# Substitutions in an antibody against a phage integrase domain

The target was the N-terminal SAM-like domain of a phage integrase from Actinomycetes.

Target sequence (residues unprefixed): MKREAVIKKIKKEAIRQGLEFRREESTRHTRIYVGAFWSNLGRHSEIDDVTVKKFFNQFQDVLGKGWWR

Starting Fv (heavy chain H:, light chain L:, each numbered sequentially): VH: QVQLVESGGGVVRPGRSLRLSCAASGFTFSKYGMNWVRQAPGKGLEWVAYITVVVNLKYYRDSVKGRFTISRDDSKNTLYLQMNSLRTEDTAVYYCARASFVIISEDFTYLVMDVWGLGTTVTVSS VL: DIVMTQSPLSLSVTPGEPASISCRSSQSLVDSNGYNYLDWYLQKPGHSPQLLIYLASNRFSGVPDRFSGSGSGTEYTLKISRVEAEDVGVYYCMQRLQFPPTFGQGTKLEIK

Binding was never measured, and all structures and outcomes here are computed predictions.

## CDR-H3 and its flanking loops

The first variant combined H:E106P and L:N33F. H:E106 had made a backbone hydrogen bond to K11, and L:N33 had bonded to the backbone of R23. The pair weakened predicted binding. The model found no reliable placement for the complex, so contacts could not explain the loss.

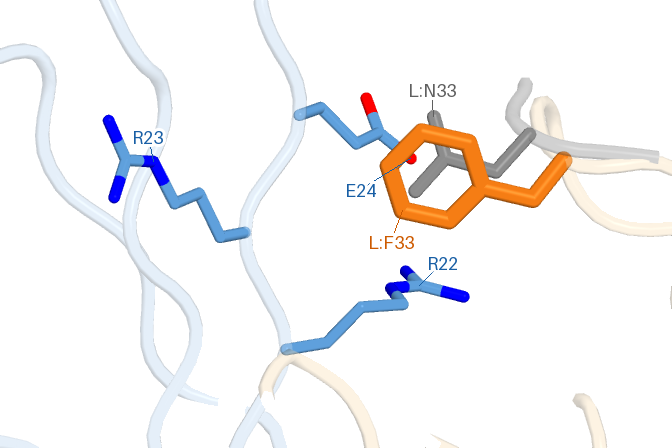
L:N33F near R22, R23 and E24, with the old side chain gray, the new one orange and target residues blue. Here and below, any dashes link polar atoms that lie close in one sampled model; the description keeps to bonds found in a majority of the models.

Next came H:V55L and H:E106D. The valine had rested against Q17 and L63, while the glutamate held its backbone bond to K11. Under these substitutions, predicted affinity rose sharply, and the variant became the working design. H:L55 lay against L63 and G64, and H:D106 formed a salt bridge with K11. Nearby, H:I104 met I15 and H:S105 bonded to K11, although H:D107 lost its salt bridge with R23. Either the longer hydrophobic side chain or the shorter acid may have fitted better.

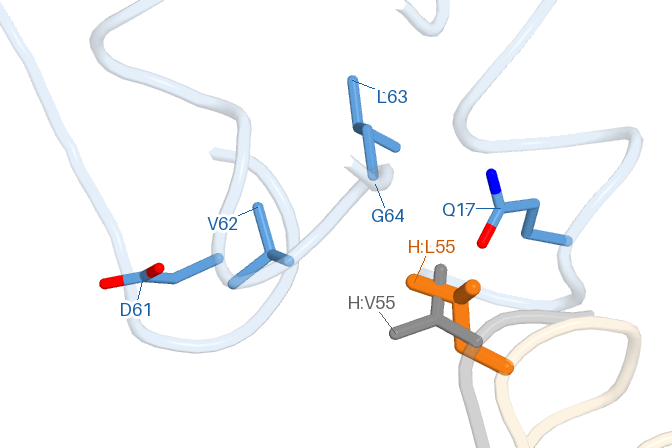
H:V55L beside Q17 and D61 through G64.

## CDR-H3 along the target strand

H:D106V and H:T109I replaced that aspartate and a threonine that touched I15 and bonded to the F21 backbone through both main chain and hydroxyl. When they were introduced, the modelled complex was much weaker. Isoleucine packed against K11, I15 and F21, but the hydroxyl bond and the K11 salt bridge were gone. Extra packing apparently could not replace these polar contacts.

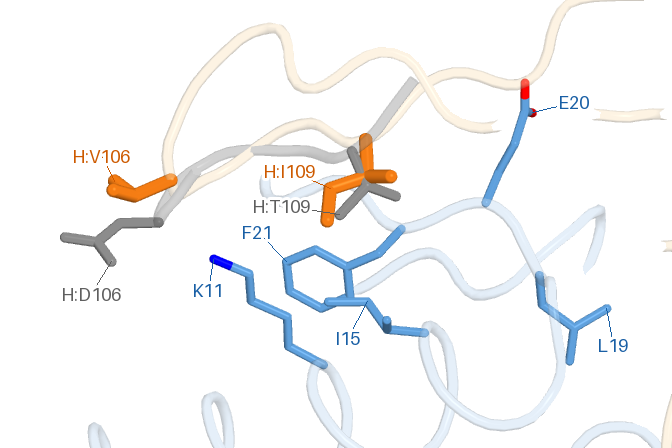
H:T109I and H:D106V near K11, I15 and F21.

H:L111P and L:R96Y altered two partners of E20: the leucine had supplied packing and a backbone hydrogen bond, the arginine a salt bridge. Predicted affinity was severely compromised. No dependable binding mode emerged. Proline lacks an amide hydrogen and tyrosine a positive charge, so either could have loosened the hold on E20.

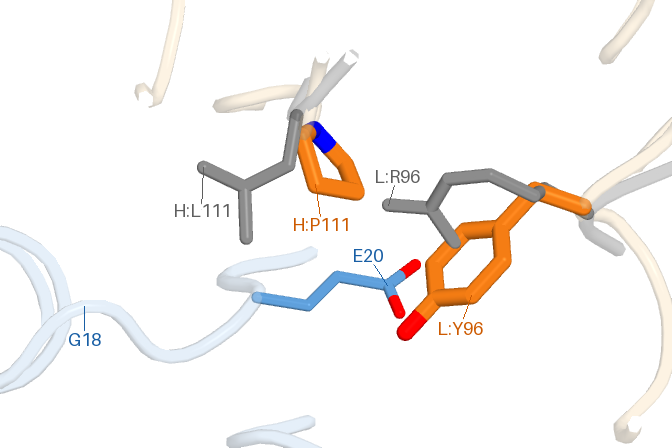
H:L111P and L:R96Y near G18 and E20.

H:T109V alone exchanged the hydroxyl that bonded to F21 for a methyl group. Against the working design, computed binding was far weaker. Valine kept the I15 contact and the main-chain bond, but the side-chain bond vanished, as did contacts from H:V53, H:F101 and H:I104. Because valine and threonine are nearly the same shape, the missing hydroxyl was the likely cause.

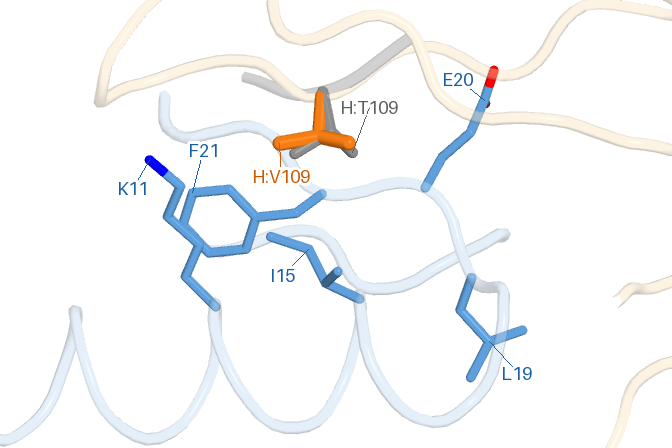
H:T109V beside K11, I15 and F21.

H:F108D and H:T109P changed the same threonine and the phenylalanine lying against R22. Together they were predicted to disfavor complex formation strongly. The antibody could not be positioned with confidence. Proline can donate neither of threonine's hydrogen bonds, which plausibly broke the pairing with F21, though losing the ring may also have mattered.

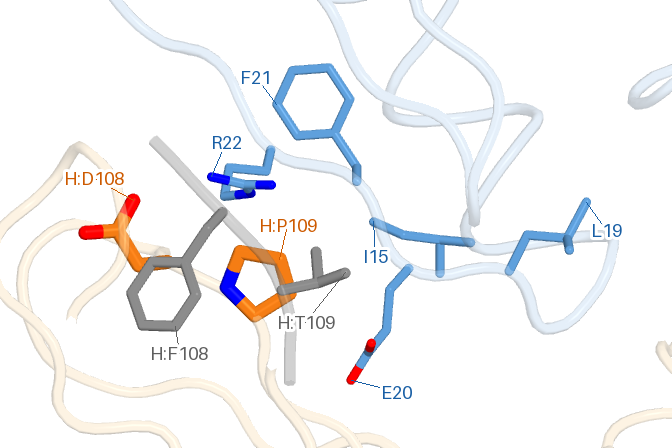
H:T109P and H:F108D laid onto the working design's pose, near I15, F21 and R22.

## Around the target helices and the G18 loop

H:V53W enlarged a residue that touched Q17 and shared a main-chain hydrogen bond with it. The substitution weakened predicted binding. Tryptophan spread across R16, Q17 and G18 and bonded to the R16 backbone, but the Q17 bond was lost. Its bulk probably disturbed the close approach of the two backbones.

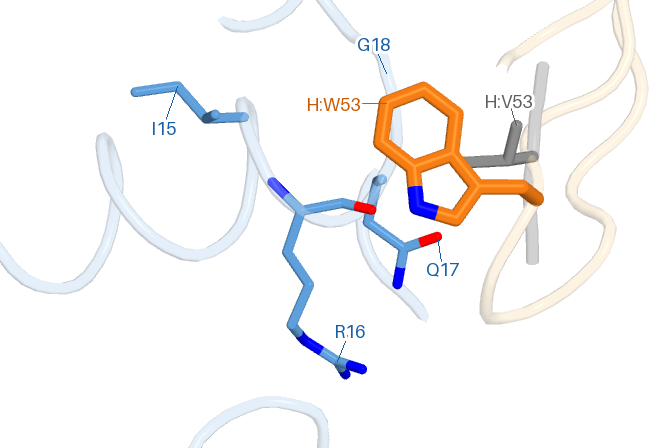
H:V53W beside I15, R16, Q17 and G18.

H:F101H was paired with H:D107E. The phenylalanine had covered I15, G18, L19 and E20, and the aspartate had shared a main-chain bond with R23. Computed affinity went down. Histidine bonded to the L19 backbone but covered only I15 and G18, while glutamate added packing against R23. The smaller ring may have been responsible, as may the accompanying loss of the H:D106 salt bridge.

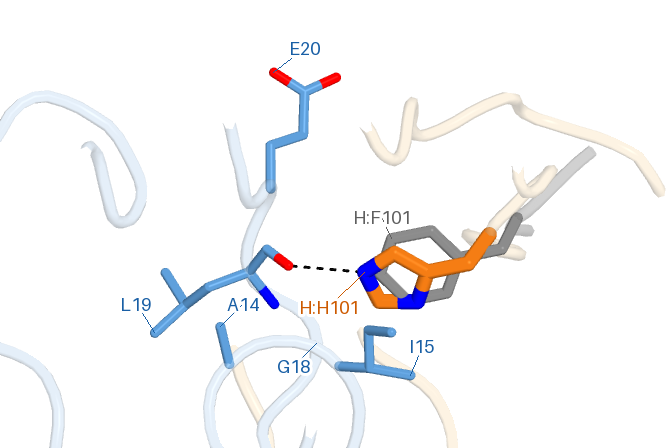
H:F101H beside I15, G18, L19 and E20.

H:L57D and L:Y37E replaced a leucine resting on V62 and a tyrosine that grazed R22. With both introduced, the predicted complex was much weaker. The aspartate scarcely reached V62, and the glutamate found no lasting partner. A charge probably suited the nonpolar V62 poorly, although the two effects were not separated.

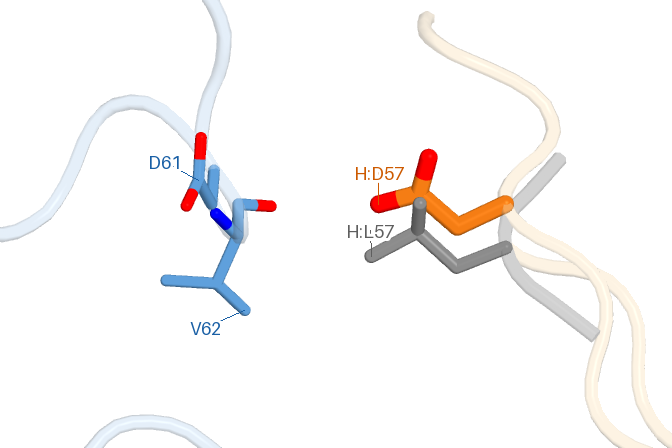
H:L57D beside D61 and V62.

H:I104E placed an acid where isoleucine had contacted I15. Predicted affinity improved, and the substitution joined the working design. Glutamate still lay against I15, presumably through its methylene groups, and H:T109 gained contact with K11. Negative charge may have complemented this lysine-rich helix, but no new salt bridge appeared to support that explanation.

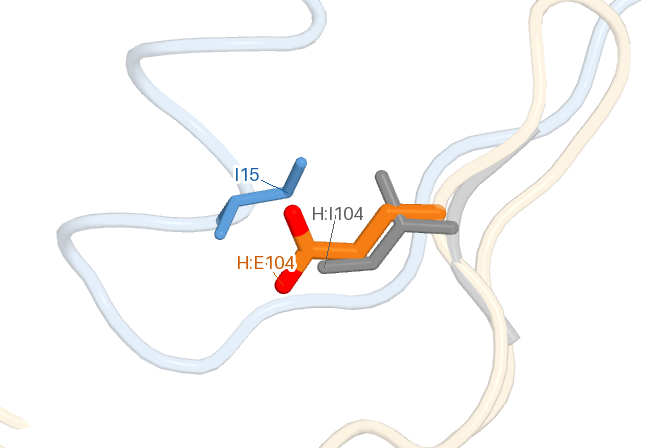
H:I104E beside I15.

## Across the heavy-chain surface

H:N56Q and H:D107T changed an asparagine with no persistent target contact and the aspartate paired with the R23 backbone. Compared with the working design, modelled binding was stronger, and both were carried forward. H:Q56 remained without a steady partner. H:T107 kept the backbone bond and packed against R23, while H:T109 gained packing against F21. A closer fit along the strand seemed likely, though neither substitution was tested alone.

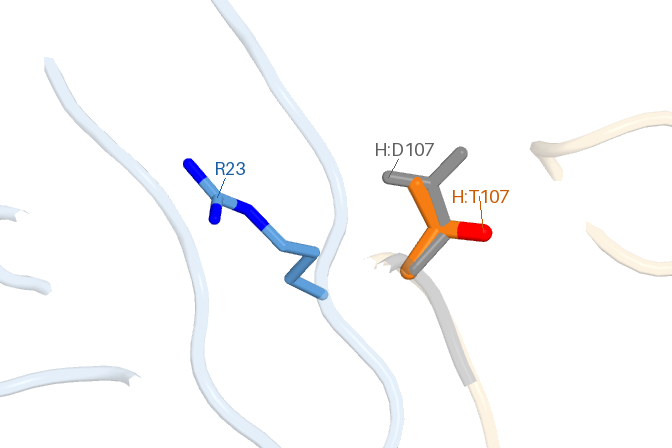
H:D107T beside R23.

H:F101I and H:D106E replaced the ring spanning I15 and the G18 loop, and the aspartate paired with K11. They were predicted to disfavor complex formation heavily. Isoleucine reached only I15, and glutamate merely brushed K11, F21 and R23. Preserving hydrophobicity and charge was apparently insufficient when shape and length changed.

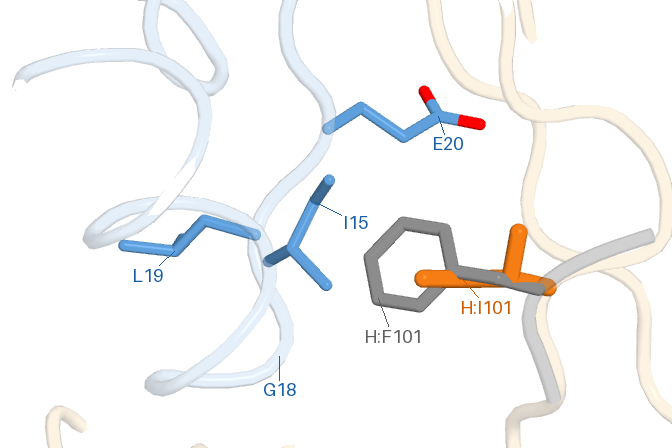
H:F101I beside I15, G18, L19 and E20.

H:T107D and H:F108D put acids in place of the residues packed against R23 and R22, respectively. The pair greatly weakened predicted binding. H:D107 formed a salt bridge with R23, but H:D108 made only glancing contacts, and H:D106 lost its bridge to K11. The new ion pair probably could not repay these losses, and adjacent acids may have repelled one another.

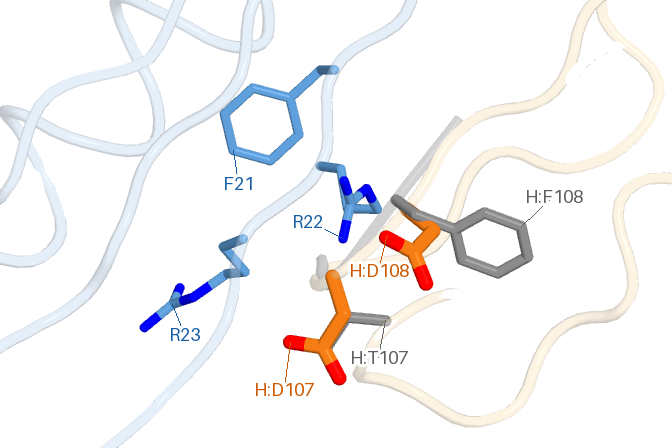
H:T107D and H:F108D beside F21, R22 and R23.

H:T52N and H:L57I altered the residues touching L19 and V62, respectively. Under these substitutions, expected affinity fell steeply. Both contacts survived, and asparagine added a bond to the Q17 backbone, while H:T109 lost its packing against F21. These modest changes did not explain so large a decline.

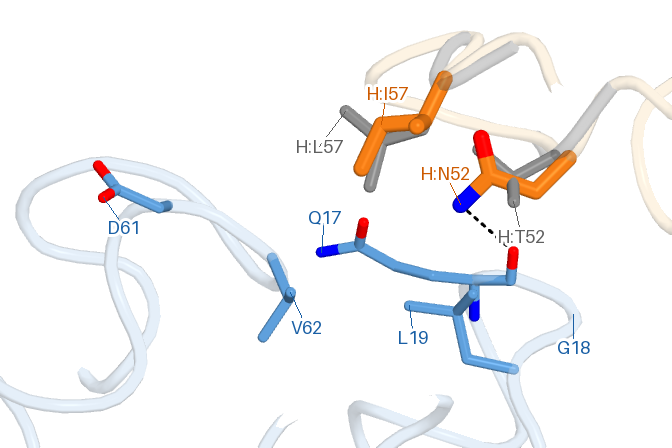
H:T52N and H:L57I near Q17, L19 and V62.

H:Y110H replaced a tyrosine that only skimmed E20. When it was introduced, the computed complex was far weaker. Histidine gained a hydrogen bond to E20, but H:T109 again lost its F21 packing. The tyrosine may have supported the shape of CDR-H3, a role that target contacts would not reveal.

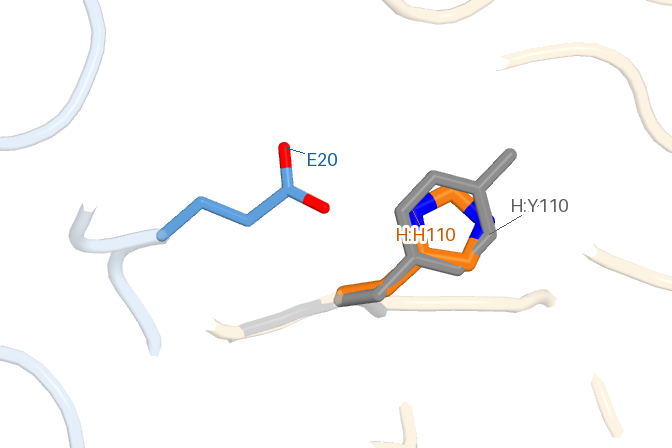
H:Y110H beside E20.

## The whole interface

The best design carried H:V55L, H:N56Q, H:I104E, H:E106D and H:D107T. Its interface was modelled with confidence, and its predicted binding far exceeded that of the starting antibody.

Final sequence: VH: QVQLVESGGGVVRPGRSLRLSCAASGFTFSKYGMNWVRQAPGKGLEWVAYITVVLQLKYYRDSVKGRFTISRDDSKNTLYLQMNSLRTEDTAVYYCARASFVIESDTFTYLVMDVWGLGTTVTVSS VL: DIVMTQSPLSLSVTPGEPASISCRSSQSLVDSNGYNYLDWYLQKPGHSPQLLIYLASNRFSGVPDRFSGSGSGTEYTLKISRVEAEDVGVYYCMQRLQFPPTFGQGTKLEIK

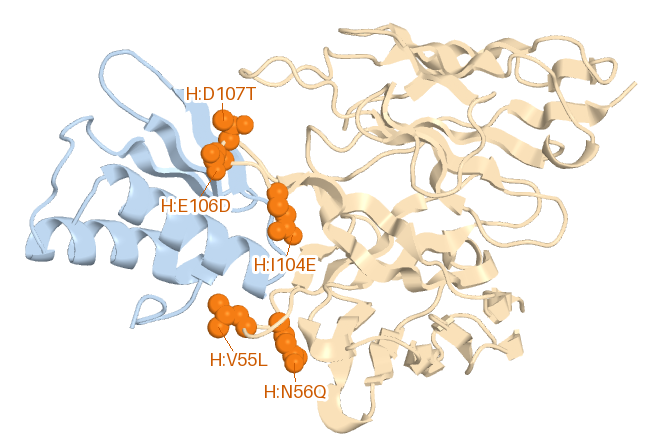
The final complex, with the target pale blue, the antibody pale orange and substituted side chains as orange spheres.

The predictions favored a CDR-H3 whose backbone paired with the target strand at F21 and R23. The clearest side-chain preferences were threonine at H:109, tyrosine over histidine at H:110, glutamate over isoleucine at H:104, and valine over tryptophan at H:53. Paired substitutions pointed less certainly to aspartate at H:106 for K11, threonine at H:107, phenylalanines at H:101 and H:108, and leucines at H:55 and H:57 against V62 through G64. They also supported keeping H:L111 and L:R96 beside E20.

The predictions disfavored variants that put proline into CDR-H3 or acids at the packing positions H:57 and H:108. A new hydrogen bond or salt bridge was a poor guide to improvement when existing contacts were lost alongside it.